# Nanobody substitutions against a Belnapia response regulator

An arginine on one of the target's strands gives this site its character, placing a positive charge among exposed hydrophobic side chains and polar loop residues. The target was a response regulator receiver domain-containing protein from Belnapia, possibly represented here by just one domain, and the binder was a nanobody (VHH) of 117 residues. All structures and effects on binding described here were computed, and none was tested by experiment.

Target sequence: MVDHEWTRDSAQPRQLRVLVAEDEALIGMAVAYELEQRGHVVTMAGDGQKALELVAQFGAFDALVTDMQMPRLRGDELARQMRARFPDMPIVVMSANHVPEATMALEALGGPITILTKPTPFGHLADELERLERERLR

Starting nanobody sequence: QVQLAESGGGLVQPGGSLRLSCSASGGVSRIREMGWYRQAPGKQRELVASILLIGNGRTNYADSVKGRFTISRDNVEKRVYLEMNNLKPEDTAVYYCNARTVFDPYWGQGTQVTVSS

The two are predicted to dock like this:
Amino acid sequence: MVDHEWTRDSAQPRQLRVLVAEDEALIGMAVAYELEQRGHVVTMAGDGQKALELVAQFGAFDALVTDMQMPRLRGDELARQMRARFPDMPIVVMSANHVPEATMALEALGGPITILTKPTPFGHLADELERLERERLR
Amino acid sequence: QVQLAESGGGLVQPGGSLRLSCSASGGVSRIREMGWYRQAPGKQRELVASILLIGNGRTNYADSVKGRFTISRDNVEKRVYLEMNNLKPEDTAVYYCNARTVFDPYWGQGTQVTVSS
């Protein structure tokens, strides 16, 4: 009974279907490895446009991790479009630089979102994603 | 390369039952999630049900099939099943098996399910 339902205890995060948008393959694989060690399932997209295509095709993602700087579609614009479709989806954005205007715009989207400045340990990224999910469920 | 083979489709009367099966081969350890999608004439392909192959096997169902369809996995035979009960004419479609790795999706060739008097 428990394996197919949301946990009621916010300290036990459920298994998430995570979409990871990252144009640097080794970084994306490292993020995927960390999230899979936590029991989550990862689908990789090499840029923001591919991420949107995967959402259109498969639809059932629980969370987004995106790099800010990507070709074809930037991570802040990807987050904006995902928030418009999924008001409560946890979103983690990774950025090489602190960019106050972009940070403010992302926070103004509402819903569970965090912006992390690189370099960030992948364990911290996973912790933040799981924190957002716990807060969403409350 | 992951290869998928579906079976179990057919013609059935309304209220009837069918069991679809999908076997996976070639790189099976890389598969993270499998599922069933369907496409009726003139409609877009839509999710029916999916199941994670790692962890607790968390499932996802389209609202239109909840309570009637059940997805399950057999890790020994490397198969995924869709039990379809209380079938309705609107369930008529080609049903496709899907498997996803971290990087790539894979699709079967599809099996026809027809629910008709």

Residues are numbered sequentially along each chain, without an antibody numbering scheme.

In the starting model, that arginine, the target's Arg17, formed a salt bridge with Glu33 of the nanobody's CDR1, while neighboring Arg32 paired with the target's Glu36. CDR2 lay over the target's Gln15, Arg17 and Val41. CDR3 ran alongside the target's Met44 and joined framework residues Tyr37 and Trp107 around Phe58, on a target helix.

Each variant carried one substitution and was compared with the reference, meaning the best design up to that point.

## CDR2 over Gln15 and Val41

The I54L variant was predicted to engage the target about as strongly as the starting design did. Ile54, in CDR2, had made a backbone hydrogen bond to the target's Gln15 and rested its side chain against Val41. Leucine, which branches one carbon farther out, kept the hydrogen bond but lost the Val41 contact as the nanobody shifted position. That hydrophobic contact therefore seemed dispensable, and the reference stayed as it was.

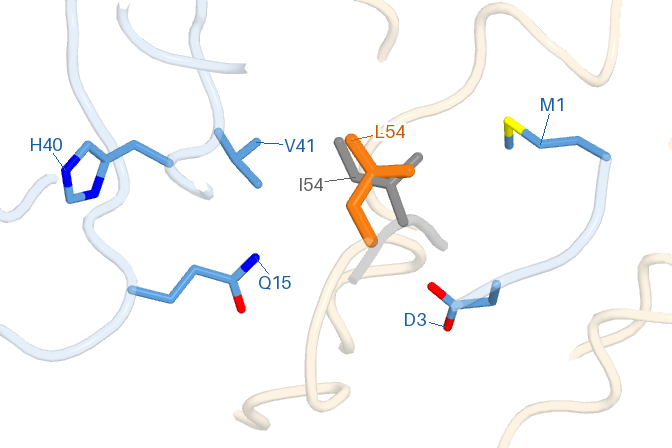
I54L near the target's Gln15, His40 and Val41, with the old side chain in gray, the new one in orange and target residues in blue. The close-ups each come from a single predicted structure, whose polar contacts are dashed; the text counts only contacts that most of the models share.

Relative to the reference, L52R greatly weakened the predicted association. Leu52, also in CDR2, had nestled among the target's Gln15, Arg17 and Val41. The arginine variant could not be placed reliably on the target, so its contacts are unknown. A positive charge beside the target's Arg17, replacing a hydrophobic side chain, is a plausible cause. Leucine was retained.

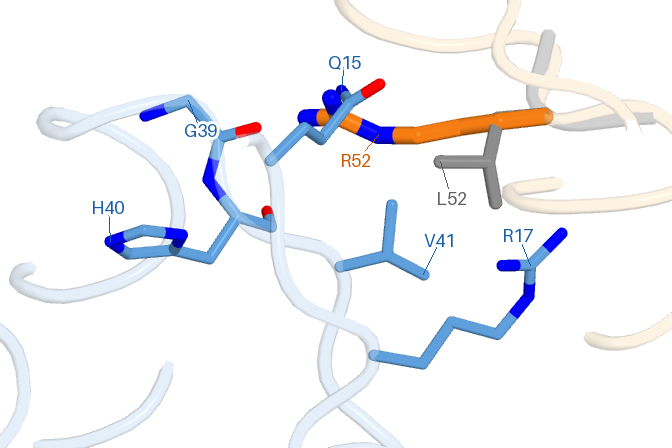
L52R overlaid on the earlier design's pose, with the target's Gln15, Arg17 and Val41.

Predicted affinity after I54Q was essentially unchanged. Like leucine, glutamine preserved the backbone hydrogen bond to the target's Gln15 and gave up the contact with Val41, again with some repositioning of the nanobody. A backbone bond needs no particular side chain, which may explain why a polar residue served as well as a hydrophobic one. Ile54 remained in the reference.

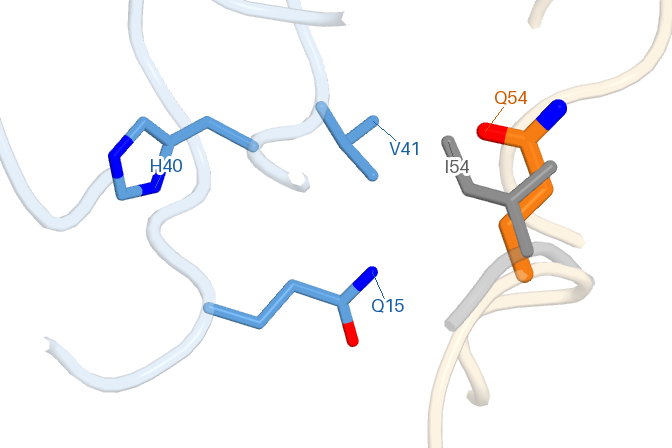
I54Q beside the target's Gln15, His40 and Val41.

## CDR3 along Phe58 and Met44

The P105S variant was predicted to engage the target more strongly than the reference did. Pro105, in CDR3, had lain against the target's Phe58, whereas serine only grazed that ring. The nanobody settled differently: its Arg58 gained a backbone hydrogen bond to the target's Arg17, and its Ile54 lost the one to Gln15. The local contact does not explain the gain, but proline restricts backbone geometry, and removing it may have let the loop adopt a more suitable shape. This variant became the reference.

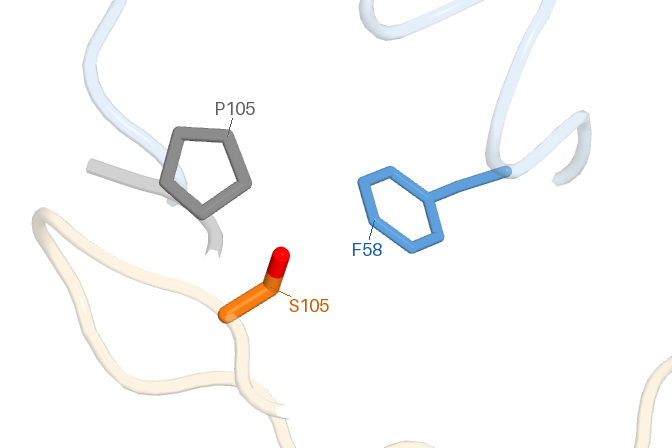
P105S next to the target's Phe58.

Relative to this new reference, V102F sharply weakened the modeled association. Val102 of CDR3 had touched the target's Met44 and shared a backbone-to-backbone hydrogen bond with it. Phenylalanine reached more widely, contacting the target's Met29, Ala32, Glu36, Val42 and Met44, but the hydrogen bond disappeared. The ring probably needed enough room to draw the two backbones apart, and the broader contact did not compensate. Valine was kept.

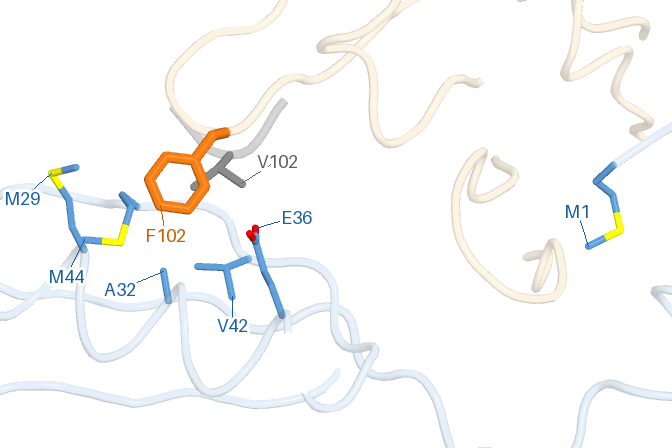
V102F among the target's Met29, Ala32, Glu36, Val42 and Met44.

## The surroundings of Arg17

Predicted affinity improved after L52F. Phenylalanine kept leucine's contacts with the target's Gln15, Arg17 and Val41 and extended to Leu16. A flat aromatic ring can cover more of such a surface, and generally makes a good neighbor for arginine.

The nanobody also moved. Its Tyr37 gained a hydrogen bond to the target's Arg17, its Ile54 recovered the backbone bond to Gln15, and its Arg32 exchanged contact with Val41 for closer packing against Glu36. The nanobody's Arg58 lost its backbone bond to Arg17 but also escaped that residue's like charge. The benefit may have come from both the ring and these adjustments. The design carrying P105S and L52F became the reference.

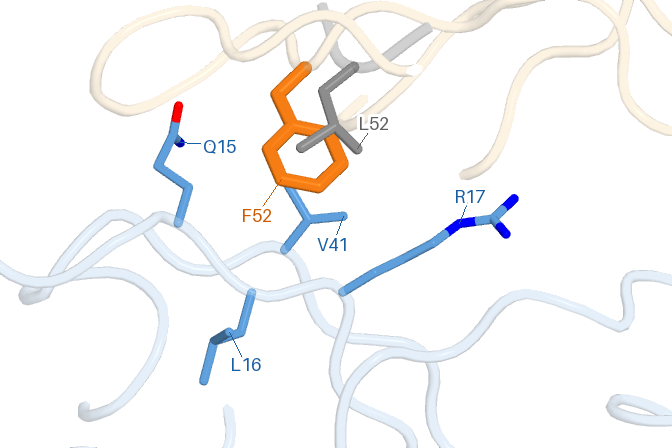
L52F with the target's Gln15, Leu16, Arg17 and Val41.

The R58H variant was predicted to engage the target far less strongly than the reference did. The nanobody's Arg58, in CDR2, had formed a salt bridge with the target's Asp62, lain against Arg14 and Gln15, and hydrogen-bonded to Gln15 through both its backbone and its side chain. Histidine kept only the backbone bond and the packing with Gln15. Being shorter and mostly uncharged, it apparently could not replace arginine's polar interactions, which seemed to outweigh any repulsion from the target's Arg14. Arginine stayed.

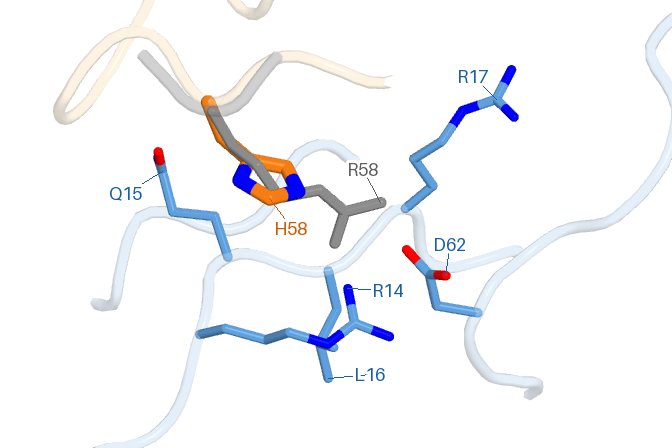
R58H near the target's Arg14, Gln15 and Asp62.

## The helix bearing Phe58

Relative to the reference, S105W did not appreciably alter the computed association. In the reference model, the nanobody's Ser105 now rested against the target's Phe58. Tryptophan kept that contact and spread to the target's Lys50 and Leu54. There was evidently room for a large ring, but covering this extra surface brought no clear benefit, and serine was retained.

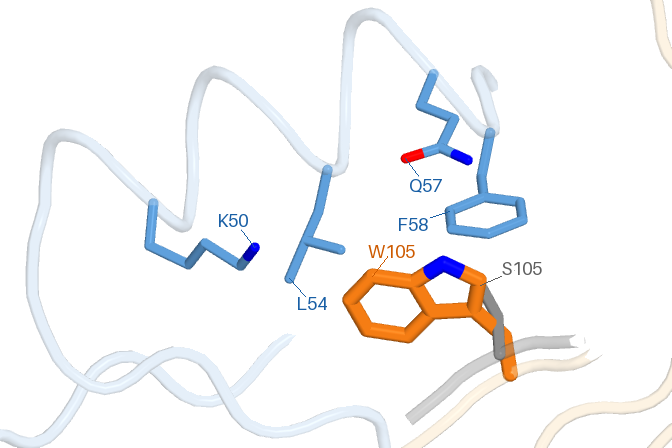
S105W beside the target's Lys50, Leu54, Gln57 and Phe58.

## CDR2 from Gln15 to Glu36

Predicted affinity after I54V was about the same. In this reference, the nanobody's Ile54 touched the target's Glu36 as well as Val41. The shorter valine reached neither, although it kept the backbone hydrogen bond to Gln15. The nanobody's Gly57 and Arg58 also lost their backbone bonds to Gln15. That so much could change with little effect suggests some slack in how this loop holds the target. Valine was not adopted.

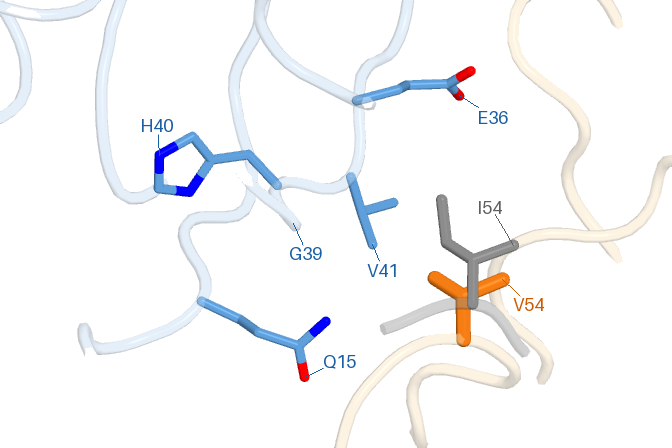
I54V near the target's Gln15, Glu36 and Val41.

The N56M variant was expected to engage the target about as strongly as the reference did. Asn56, in CDR2, had lain against the target's Gln15 and made a backbone hydrogen bond to it, whereas methionine merely brushed that residue. Elsewhere, the nanobody's Asn98 came into contact with the target's Phe58, and its Ile54 parted from Glu36. These changes may have offset one another, or each may have mattered little. Asparagine remained.

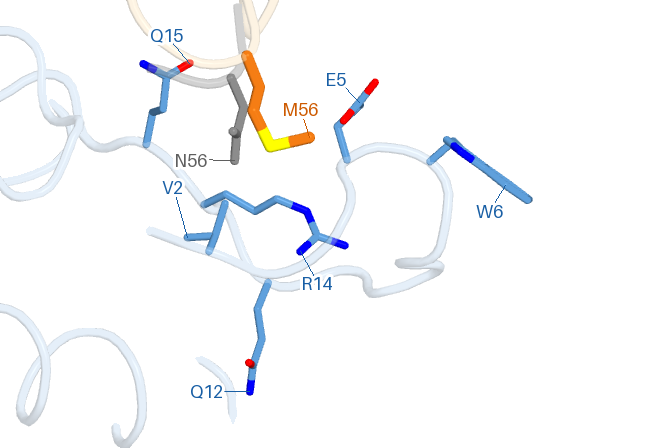
N56M with the target's Trp6, Gln12, Arg14 and Gln15.

Relative to the reference, F52Y greatly weakened the predicted association. Tyrosine still touched the target's Gln15, Arg17 and Val41, and it added a hydrogen bond to the backbone of Arg17, but the Leu16 contact was gone. The nanobody also lost the bond from Tyr37 to Arg17 and the backbone bonds from Asn56 and Gly57 to Gln15. Tyrosine differs from phenylalanine by only a hydroxyl, so accommodating that polar group probably displaced the ring and disturbed its surroundings. Phenylalanine was kept.

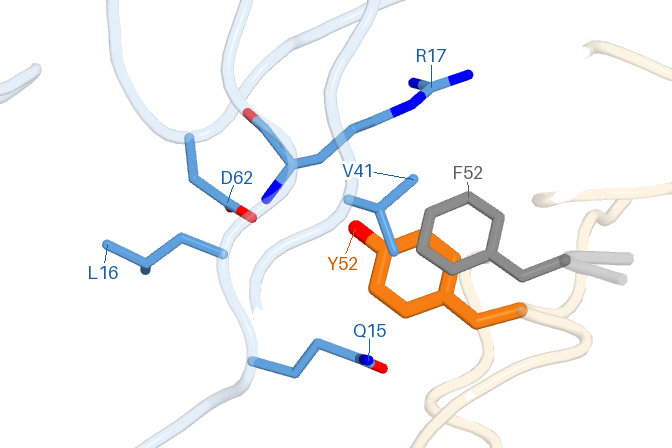
F52Y among the target's Gln15, Leu16, Arg17 and Val41.

Predicted affinity after F52N was also greatly reduced. Asparagine hydrogen-bonded to the target's Gln15 and touched Gln15 and Val41, but reached neither Leu16 nor Arg17. The same bonds from the nanobody's Tyr37, Asn56 and Gly57 were lost as with tyrosine. Taken together, the variants at position 52 suggested a need for a sizable, wholly nonpolar side chain, which a new hydrogen bond could not replace. Phe52 again stayed.

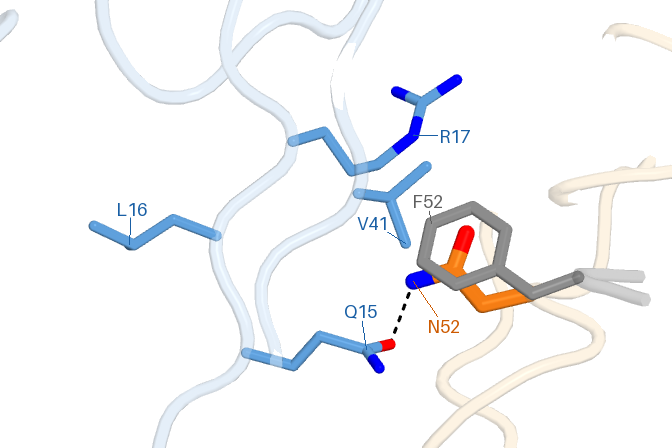
F52N with the target's Gln15, Leu16, Arg17 and Val41.

The I54W variant was predicted to engage the target much less strongly than the reference did. Tryptophan kept the backbone bond to the target's Gln15 and the contact with Glu36, but left Val41. The nanobody shifted, and its Arg58 lost both its packing and its backbone bond with Gln15. Valine had shed some of the same interactions harmlessly, so the likelier cause was the bulky ring forcing the loop into a poorer position. Isoleucine was retained.

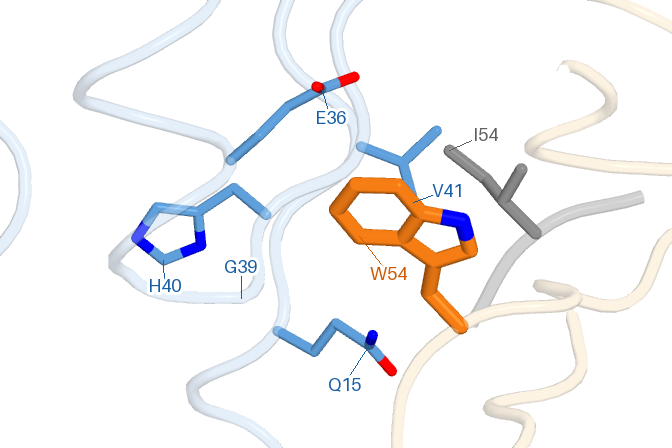
I54W near the target's Gln15, Glu36, His40 and Val41.

## CDR3 between Arg17, Thr43 and Phe58

Relative to the reference, R100F left the modeled association largely unaltered. Arg100, in CDR3, had hydrogen-bonded to the target's Thr43 and touched Phe58, but its charge sat close to that of the target's Arg17. Phenylalanine removed this repulsion and lay against all three residues. However, the Thr43 hydrogen bond was lost, the nanobody moved, and its Tyr37 no longer bonded to Arg17. Gains and losses may have canceled, and the reference kept arginine.

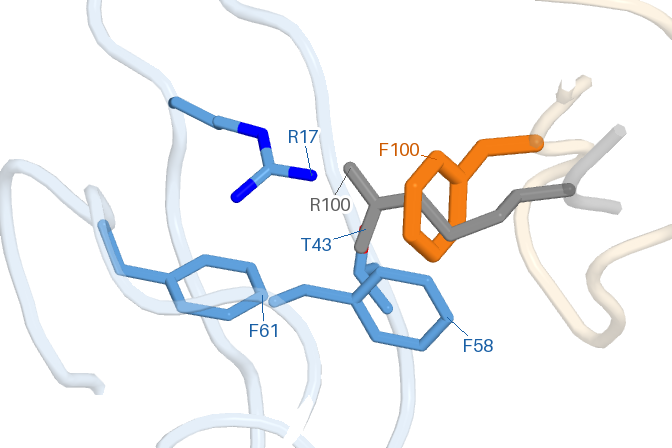
R100F among the target's Arg17, Thr43, Phe58 and Phe61.

## CDR2 beside Glu36 and Val41

Predicted affinity after I54L, now made in the design carrying P105S and L52F, was again about unchanged. Leucine held the backbone bond to the target's Gln15 and the contact with Glu36, while losing Val41. The nanobody's Asn56 also lost its backbone bond to Gln15. Position 54 thus appeared to tolerate leucine in both settings, though with no advantage that would displace isoleucine.

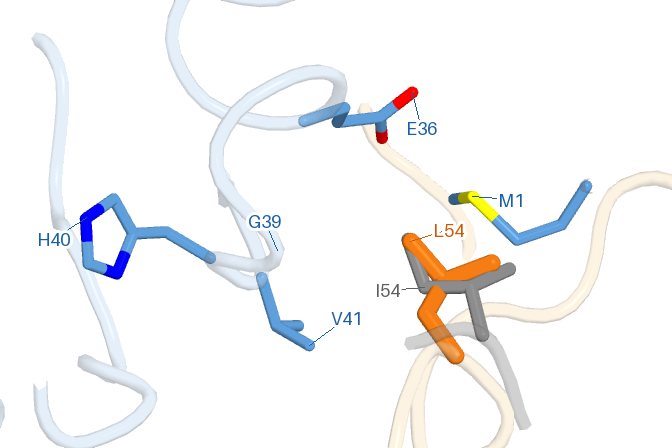
I54L near the target's Glu36, Gly39, His40 and Val41.

The I54Y variant was predicted to engage the target less strongly than the reference did. Tyrosine kept the Gln15 backbone bond and the Val41 contact, traded the target's Glu36 for Gly39, and added a hydrogen bond to the backbone of His40. These contacts alone do not account for the decline. Alongside the tryptophan result, it suggested that large aromatic rings fit poorly here even when they find partners. Ile54 stayed.

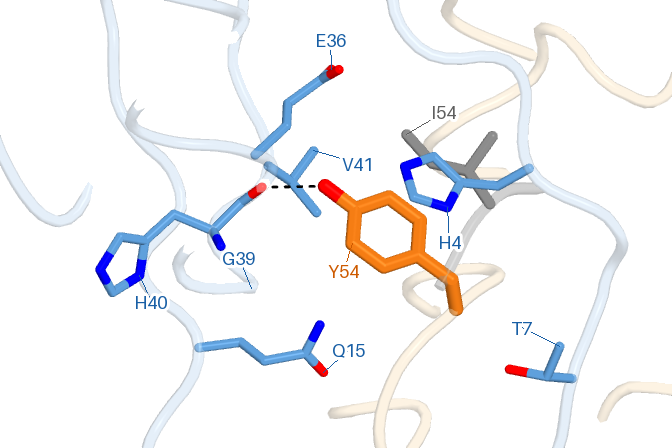
I54Y with the target's Gln15, Gly39, His40 and Val41.

## CDR3 against Phe58

Relative to the reference, S105A made no clear difference to the predicted association. Alanine touched the target's Phe58 just as serine had, so the hydroxyl seemed unnecessary. The similar performance of serine, alanine and tryptophan fitted the idea that the earlier gain at position 105 came from removing proline. Serine was kept.

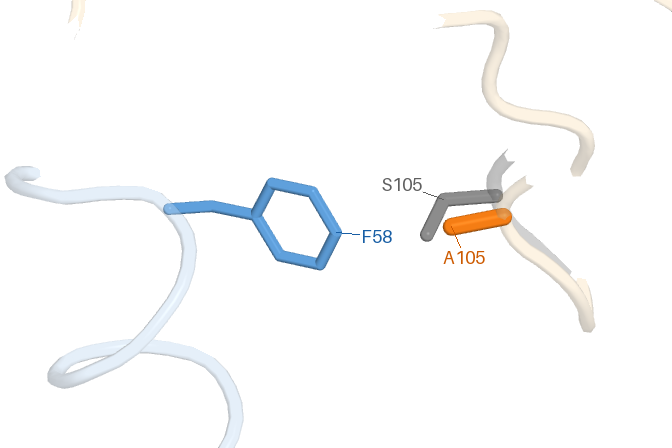
S105A next to the target's Phe58.

Predicted affinity improved after R100M. Methionine gave up arginine's hydrogen bond to the target's Thr43 but lay against both Thr43 and Phe58, and it placed no charge near Arg17. Phenylalanine had also removed the charge without a net gain, so shape probably mattered too. The slender, flexible methionine fitted while preserving the bond between the nanobody's Tyr37 and the target's Arg17, which the rigid ring had not. This variant became the reference.

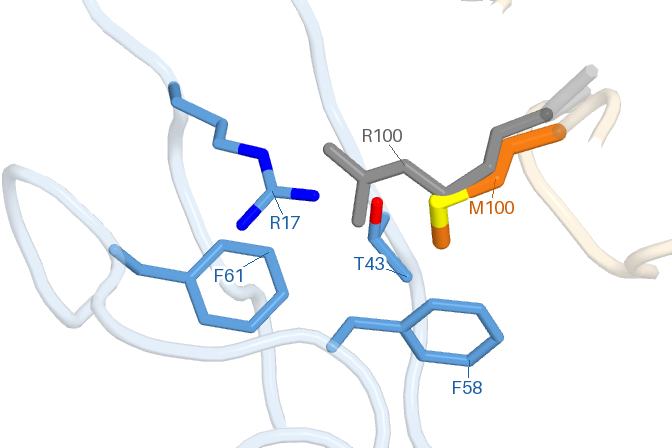
R100M among the target's Arg17, Thr43, Phe58 and Phe61.

## The interface as a whole

The best design combined P105S, L52F and R100M. It was predicted to bind far more strongly than the starting nanobody, and its interface was modeled with confidence.

Final nanobody sequence: QVQLAESGGGLVQPGGSLRLSCSASGGVSRIREMGWYRQAPGKQRELVASIFLIGNGRTNYADSVKGRFTISRDNVEKRVYLEMNNLKPEDTAVYYCNAMTVFDSYWGQGTQVTVSS

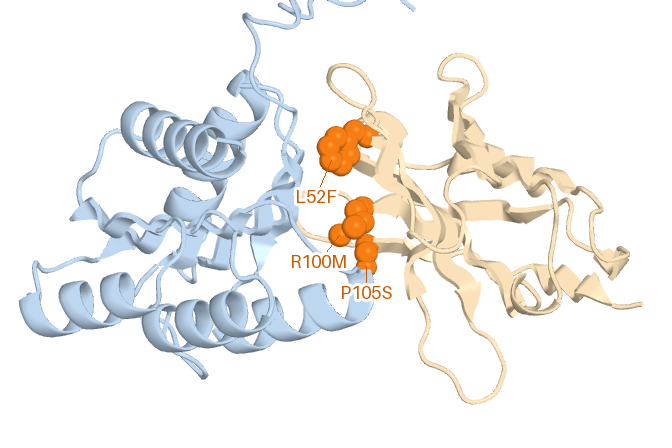
The final complex, with the target in pale blue, the nanobody in pale orange and the side chains that differ from the start as orange spheres.

The predictions favored nonpolar side chains of the right shape around the target's Arg17: phenylalanine at nanobody position 52, covering Gln15, Leu16, Arg17 and Val41, and methionine at position 100, against Thr43 and Phe58. They also favored arginine at nanobody position 58, reaching the target's Asp62 and the Gln15 backbone, and compact valine at position 102, which allowed backbone pairing with Met44.

Other nanobody residues contributed to the final model but were never varied. Arg32 and Glu33 formed salt bridges with the target's Glu36 and Arg17, respectively. Tyr37 bonded to Arg17 and touched the target's Phe58, Phe103 lay against Met29 and Met44, and Trp107 covered Gln57 and Phe58.

There was more freedom at nanobody position 54, which accepted aliphatic residues or glutamine, at position 56, which tolerated methionine, and at position 105, where serine, alanine and tryptophan were comparable. The predictions argued against polar or charged groups at 52, large aromatics at 54, histidine at 58, phenylalanine at 102 and proline at 105. Across this site, they favored side chains that fitted without disturbing their neighbors over those that simply reached more of the target.